Designing a minibinder against a DUF3861 domain-containing protein

The target was a DUF3861 domain-containing protein from Alphaproteobacteria: MRREMMPSYSIIVTPHTPDQVPFRFEVRTHDDLKEIIGKVSAKGWFDEEETKAFCVGLKLFSGVMLKHRQHSLFAEFLAPFGAFMKTLKTWS

The starting design was an 89-residue helical minibinder: SEEERELEREVRELEQEAIALEIRDFFGSPHLLEDAEELIEEARRILAKVAAAPPGEAAEEMRRRAERALALALETKEEAEERERRRRQ

Backbone model:
């Protein structure tokens, strides 16, 4: 009856700088990154690469913050971030 | 007191959950309606505890914070219900 599968992503950062090596990490989420990118792309605010960076960054950051929302690091930031996300949702 | 510290913790957690719900709503996360309904129940429970607490500035602040969380959860529930109604079609 219940479904428990969570989509996951591998994020690989490949520097083009000599002497630097690629690194990777895993992200587990039910959220569809392509769907989020499409939503923000439709706003017309940023170019294609900026939109991808904005959405992936937004999802990665918010995921960690929400998992650790009781951490004092976020004590003053969670509320204004929530207000920012509401603005993103409603801004044409 | 210990009771007052525990209530403050409950209010803080309620606030955090309401904001988390709002953020997840942006991403279209699953189970938003269920989560909103649970948060509404929790907010009302906490408001009753705050109403029973000794009066004062701290109790008033906790009440205002919990009411704000309730309002946010109700807003999310309304939006989720509308989305569900449209999706059933």
């Amino acid at each position: 009856m219940r479904r428990e599968m969570m989509p996951s992503y591998s994020i690989i950062v490949t520097p083009h700088t000599p002497d630097q090596v690629p690194f990777r990490f895993e992200v587990r989420t039910h959220d569809d990154l392509k769907e989020i990118i499409g939503k923000v792309s439709a706003k017309g605010w940023f170019d294609e690469e900026e939109t991808k960076a904005f959405c992936v960054g937004l999802k990665l950051f918010s995921g960690v913050m929400l998992k650790h929302r009781q951490h004092s690091l976020f004590a003053e930031f969670l509320a204004p971030f929530g207000a920012f996300m509401k603005t993103l949702k409603t801004w044409s | 007191s210990e009771e007052e510290r525990e209530l403050e913790r409950e209010v803080r957690e309620l606030e955090q959950e309401a904001i988390a719900l709002e953020i997840r709503d942006f991403f279209g996360s699953p189970h938003l309606l269920e989560d909103a309904e649970e948060l509404i129940e929790e907010a009302r429970r906490i408001l009753a505890k705050v109403a029973a607490a000794p009066p004062g500035e701290a109790a008033e602040e906790m009440r205002r914070r919990a009411e704000r969380a309730l309002a946010l959860a109700l807003e999310t529930k309304e939006e989720a219900e509308e989305r569900e109604r449209r999706r059933r079609q």

The site was a mostly helical surface, where the target's hydrophobic I36, L58, L66, L78, F81 and M85 lay among charged residues such as D31, R69, K86 and K89. The binder's first helix set I19, I23, F26 and F27 against it, the following loop reached target H30 and D31, and the third helix supplied salt bridges. All structures and effects on binding were computed, not measured. Each mutant was made from and compared with the best design so far, called the template.

The mutant S29L/E75R came out behind the starting design in the prediction. In the binder's loop, leucine could not make the serine's hydrogen bond to target D31 and only grazed it. On the third helix, arginine gave up the glutamate's salt bridge to target K86 and found no lasting partner. Either loss could have been responsible.

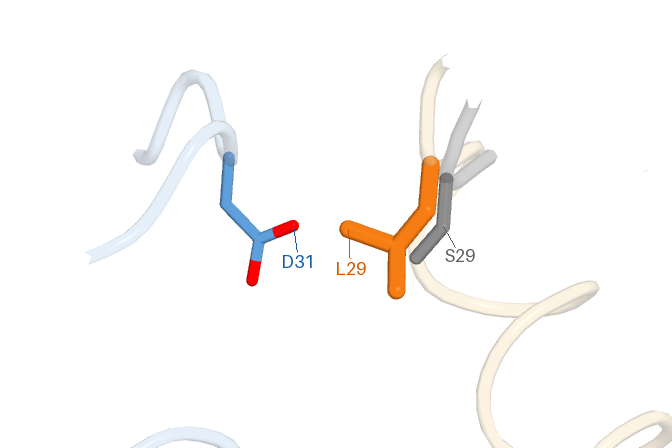
S29L beside target D31, with the old side chain in gray, the new one in orange and the target in blue. Dashes in these pictures mark polar contacts in a single prediction; the text counts only contacts that most of the models share.

I23T/F27E/E75Q was computed to be strongly unfavorable, and the binder could not be placed reliably. Binder I23 had rested against target L66, F81 and M85, and F27 against I36, L58 and M85. Making both polar probably undermined the hydrophobic center of the interface, while E75Q removed the charge that had paired with target K86.

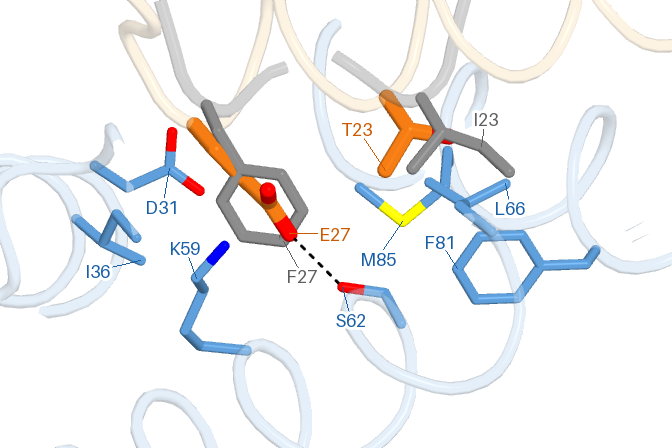
F27E and I23T among target I36, S62, L66, F81 and M85.

E22R/F27Y was expected to enhance affinity and became the template. Tyrosine kept the ring's contacts with target D31, I36, K59 and M85, and added hydrogen bonds to S62 and the backbone of L58, although binder F26 lost contact with L58. Binder R22 reached target G82 but put a positive charge near K86. The new hydrogen bonds seemed the likelier benefit, though neither edit was tested alone.

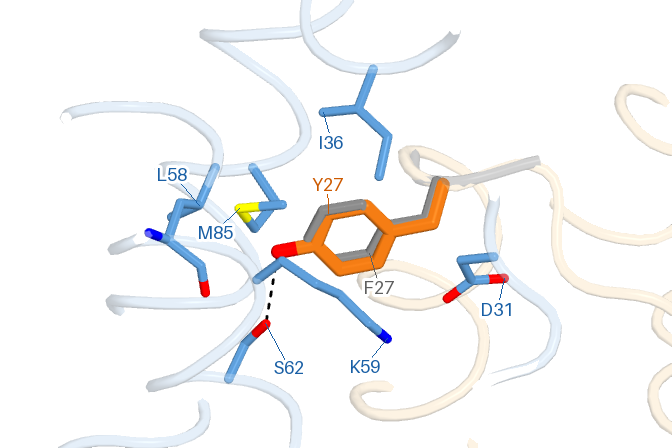
F27Y among target D31, I36, L58, K59, S62 and M85.

A20L/F26M/Y27M fell far behind the template in the prediction and gave no dependable binding position. Binder F26 had lain against target K39, M85, L88 and K89. Replacing both aromatic rings with flexible methionines plausibly cost shape complementarity, as well as the tyrosine's hydrogen bonds. The effect of enlarging binder A20 could not be separated.

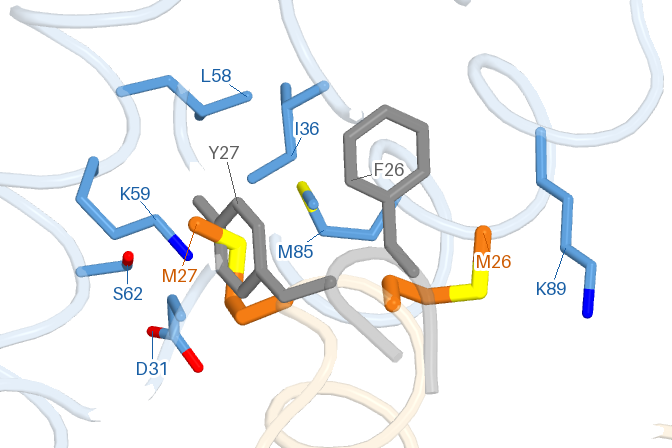
Y27M and F26M with target I36, L58, S62, M85 and K89.

R22Q/Y27E was expected to reduce affinity sharply. Binder E27 still hydrogen-bonded to target S62 and gained a salt bridge with K59, but it lost M85 and sat near the negative D31. Binder Q22 only brushed the target, and the bridge from binder E75 to target K86 disappeared. Polar bonds at position 27 apparently could not stand in for a well-packed ring.

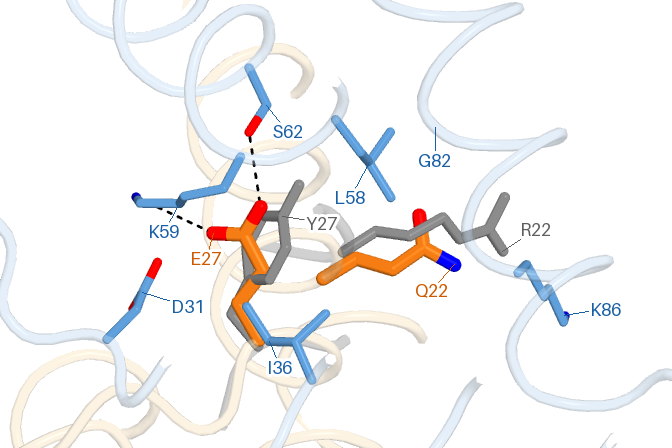
Y27E and R22Q with target D31, K59, S62, G82 and K86.

The pair I19W/I23M was computed to be unfavorable. Both first-helix residues reached further: tryptophan added target G82 and A83, while methionine picked up S62, M65 and L78 and left G82. Binder F26 regained target L58, but binder R22 lost its packing against G82 and K86. The new side chains may have crowded their neighbors, offsetting the wider contact.

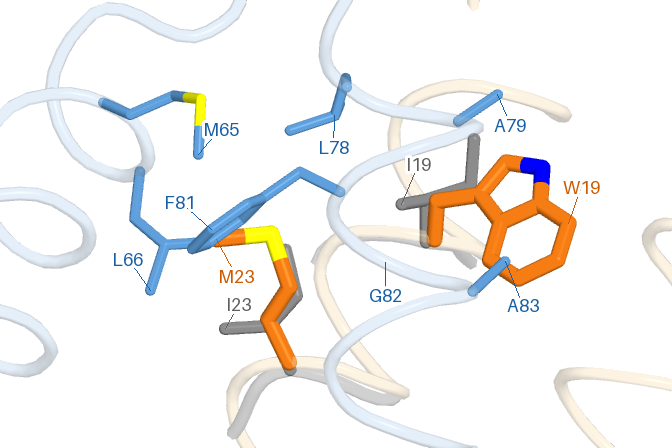
I23M and I19W against target M65, L66, L78, A79, F81, G82 and A83.

With E17D/Y27F/E79R, predicted affinity dropped steeply. Binder D17 preserved the salt bridge to target R69, but phenylalanine lacked the tyrosine's hydrogen bonds, and binder R79 turned an attraction to target K89 into a meeting of like charges. Elsewhere, binder E75 lost its bridge to target K86 and binder R24 approached the positive R69. A new bridge from binder D35 to target R3 evidently did not compensate.

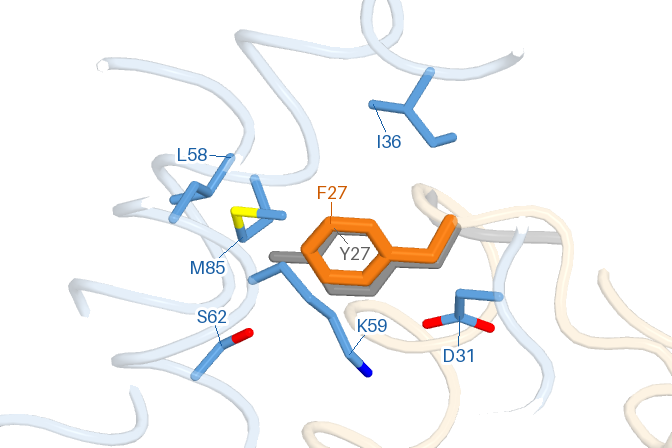
Y27F with target D31, I36, L58, K59, S62 and M85.

I19A/R22W/Y27K came out far behind in the prediction, with no trustworthy arrangement of the complex. Lysine presumably made a poor substitute for a ring that had lain between target I36, M85 and the positive K59. Alanine also offered less surface to target L78 and A79, and the tryptophan's part remained unknown.

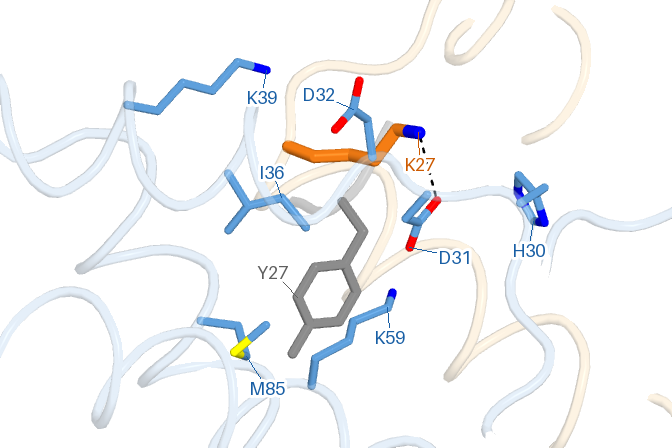
Y27K near target D31, I36, K39, K59 and M85.

R22E/E79R was expected to reduce affinity. Restoring the binder's original E22 removed a like-charge pairing with target K86 but gave up contact with G82. Binder R79 again faced target K89 with the same charge, and again binder E75 lost its bridge to K86. The recurring pattern suggested that the third helix needed to complement these lysines.

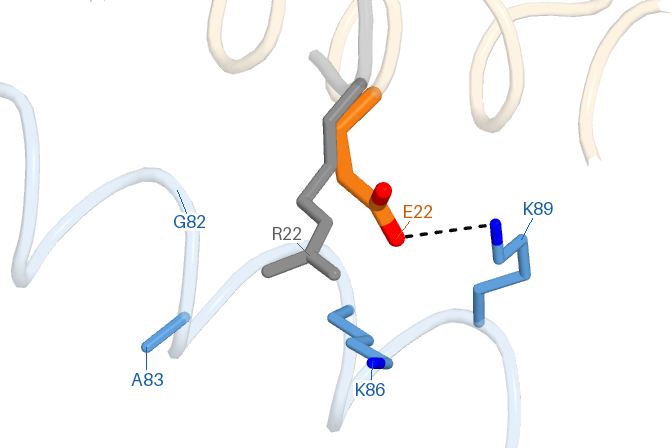
R22E beside target G82, A83, K86 and K89.

A20L/Y27F was computed to be highly unfavorable. Leucine made contact with target L66, R69 and L78, where alanine had hardly reached the surface, and phenylalanine stayed in place without the hydrogen bonds to target L58 and S62. The missing hydroxyl was again a suspect, although leucine may also have been too bulky for the gap between the helices.

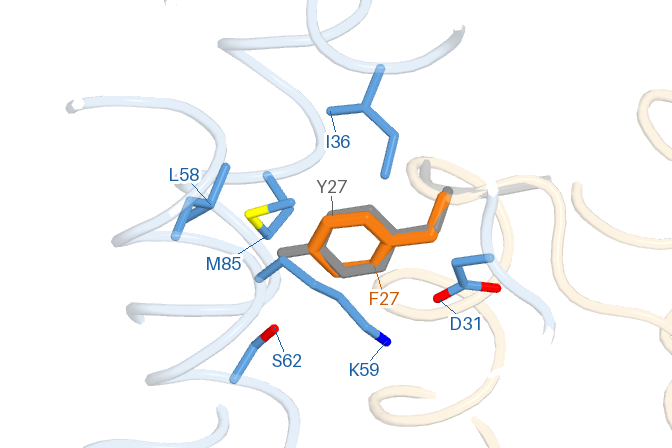
Y27F surrounded by target D31, I36, L58, K59, S62 and M85.

For Y27F/P30L/E79R, the prediction was a large loss of affinity. The binder's placement was too uncertain for new contacts to be read. The mutant repeated two edits from earlier setbacks and replaced the loop proline that had rested on target H30, possibly loosening the loop too.

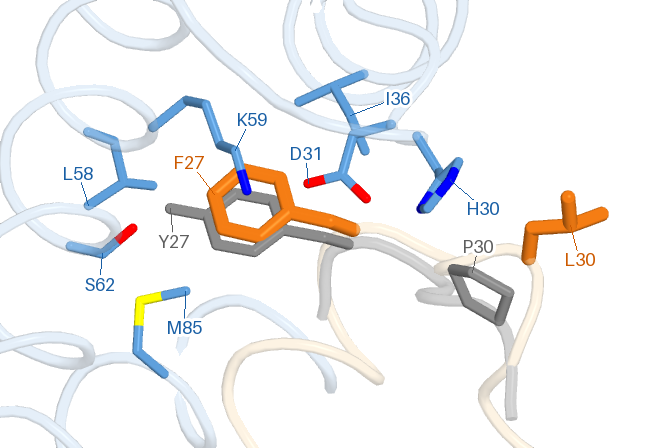
Y27F and P30L with target H30, D31, I36, L58 and S62.

E17D/I19L came out ahead in the prediction, and both edits entered the template. On the first helix, the shorter D17 kept the salt bridge to target R69, and L19 lay against target L78 and A79 as isoleucine had. The unchanged contacts did not explain the gain; a subtly better fit was one possibility.

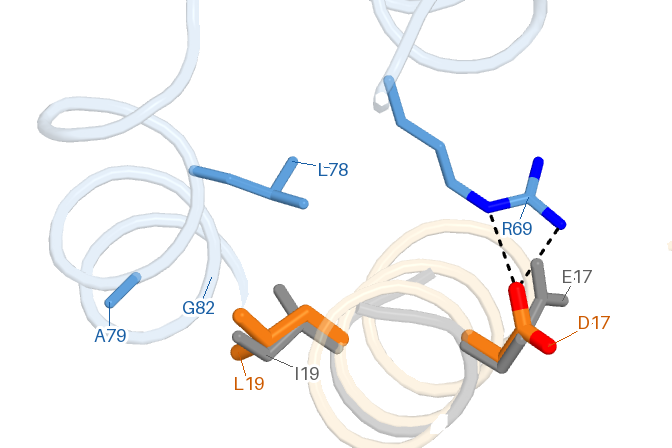
I19L and E17D beside target R69, L78, A79 and G82.

L19K/F26V was expected to reduce affinity greatly. Lysine still touched target L78 and A79 but brought a charge to a nonpolar patch. Valine kept target M85 and K89, making a backbone hydrogen bond to the latter, yet lost K39 and L88. Binder E13 and D17 gained bonds to target Q70 while Q16 and R22 lost packing, hinting that the helix had shifted without the large ring.

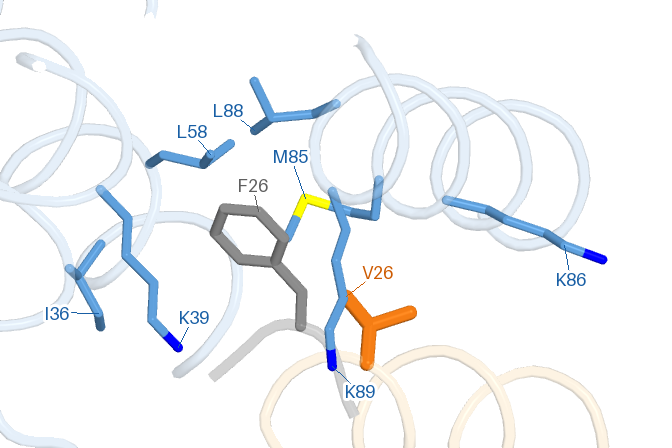
F26V among target K39, L58, M85, L88 and K89.

R22Q/P30R/K49A was computed to be favorable and was carried forward whole. In the loop, binder R30 kept contact with target H30, hydrogen-bonded to it and formed a salt bridge with target E4. Neutral Q22 removed the like charge near target K86 and, along with binder I23, touched G82. A49, on the second helix, had no stable target contact. The new loop bonds and the charge relief could both have helped, and the earlier setback of R22Q/Y27E now looked more attributable to Y27E.

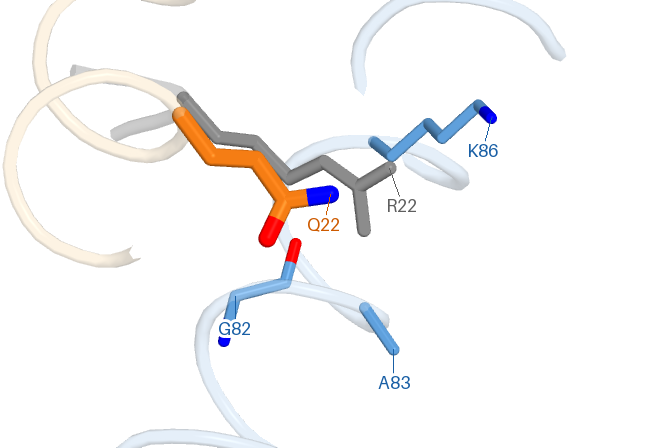
R22Q next to target G82, A83 and K86.

Q16M/D17G/A20S came out behind the new template in the prediction. Methionine lost the glutamine's contact with target Q70, and glycine gave up the salt bridge to R69. Serine hydrogen-bonded to that arginine, apparently without making up the difference. Glycine may also have destabilized the binder's first helix.

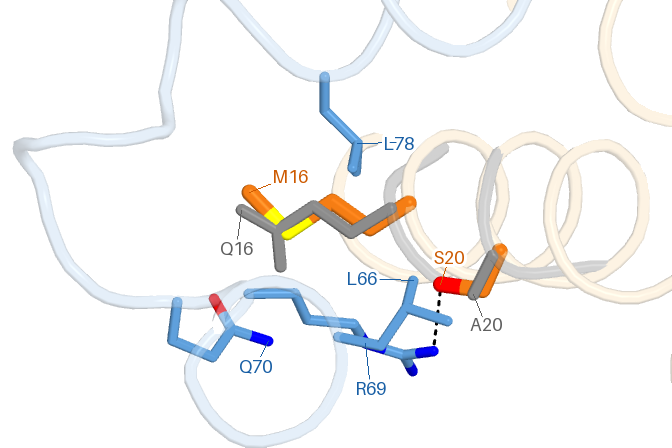
Q16M and A20S with target L66, R69, Q70 and L78.

P55S/R87K left predicted affinity essentially unchanged, so the template stayed. Neither binder position, one in a loop and one on the third helix, had a persistent contact with the target before or after, which fitted the neutral result.

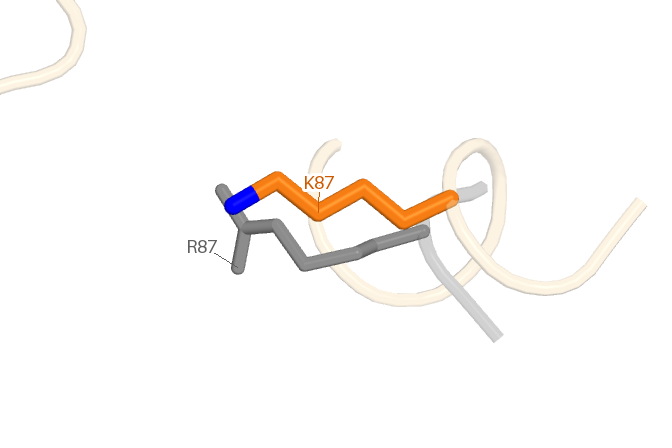
R87K on the binder, with no target residue close enough to be drawn.

R24S/E79S was computed to be about neutral and was not kept. Binder position 24 only skimmed target L66 with either side chain, while S79 replaced the salt bridge to target K89 with a hydrogen bond. A neutral polar partner for this lysine thus seemed acceptable, whereas every mutant with arginine there had fallen behind.

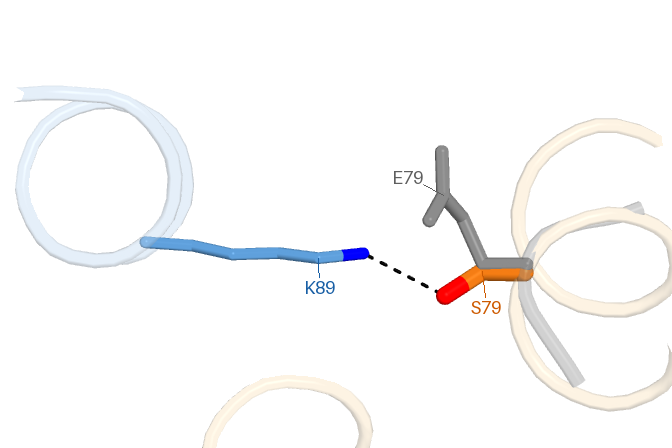
E79S beside target K89.

L19Q/A20N was expected to reduce affinity by a wide margin. Glutamine stayed against target L78 and A79, asparagine touched L66 where alanine had touched R69, and binder Q16 lost target Q70. Both amides probably paid to shed water against nonpolar residues without gaining hydrogen bonds in return.

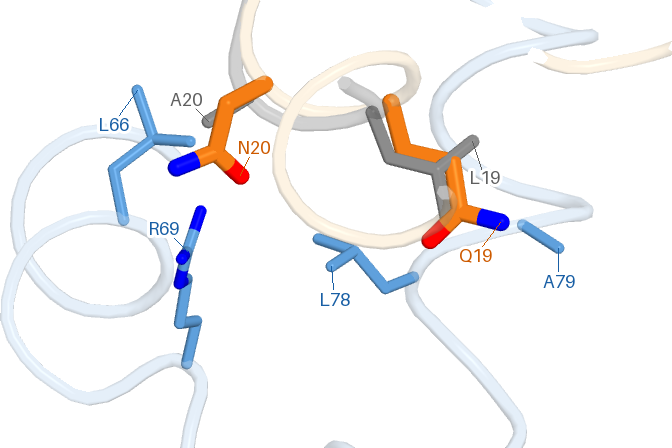
L19Q and A20N against target L66, R69, L78 and A79.

The best design overall carried E17D/I19L/E22Q/F27Y/P30R/K49A and came out far ahead of the start in the prediction, with a confidently modelled interface. Its sequence was: SEEERELEREVRELEQDALALQIRDFYGSRHLLEDAEELIEEARRILAAVAAAPPGEAAEEMRRRAERALALALETKEEAEERERRRRQ

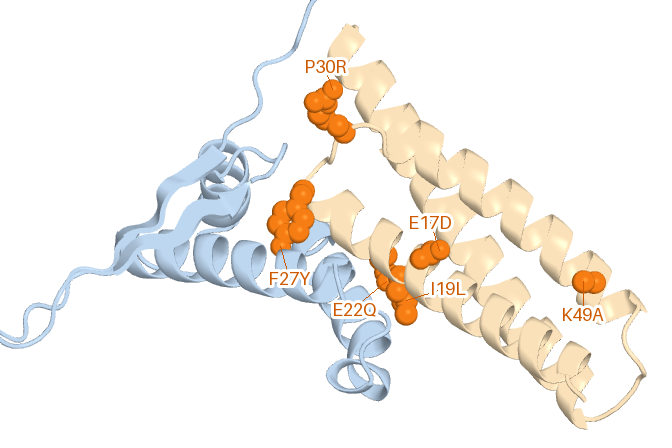
The final complex, with the target in pale blue, the binder in pale orange and side chains that differ from the start as orange spheres.

Against this target, the predictions favored a hydrophobic stripe on the binder's first helix: leucine at 19 for target L78 and A79, isoleucine at 23 for L66, F81 and M85, and aromatic rings at 26 and 27. Tyrosine at 27 had the most support, combining packing with hydrogen bonds to target S62 and the L58 backbone. Every mutant that replaced it fell far behind, though edits always came in groups, so each single-position preference remained an inference.

Around that stripe, the predictions favored a binder with glutamine at 16, a small alanine at 20, an acid at 17 for target R69, and a neutral glutamine at 22 near target K86. In the loop they favored serine at 29 for target D31 and arginine at 30 for target E4 and H30. On the third helix they favored glutamate at 75 and glutamate or serine at 79, facing target K86 and K89. They disfavored positive charge at 75 or 79, polar or charged replacements within the stripe, larger residues at 20, tryptophan at 19 together with methionine at 23, and the loss of either aromatic ring.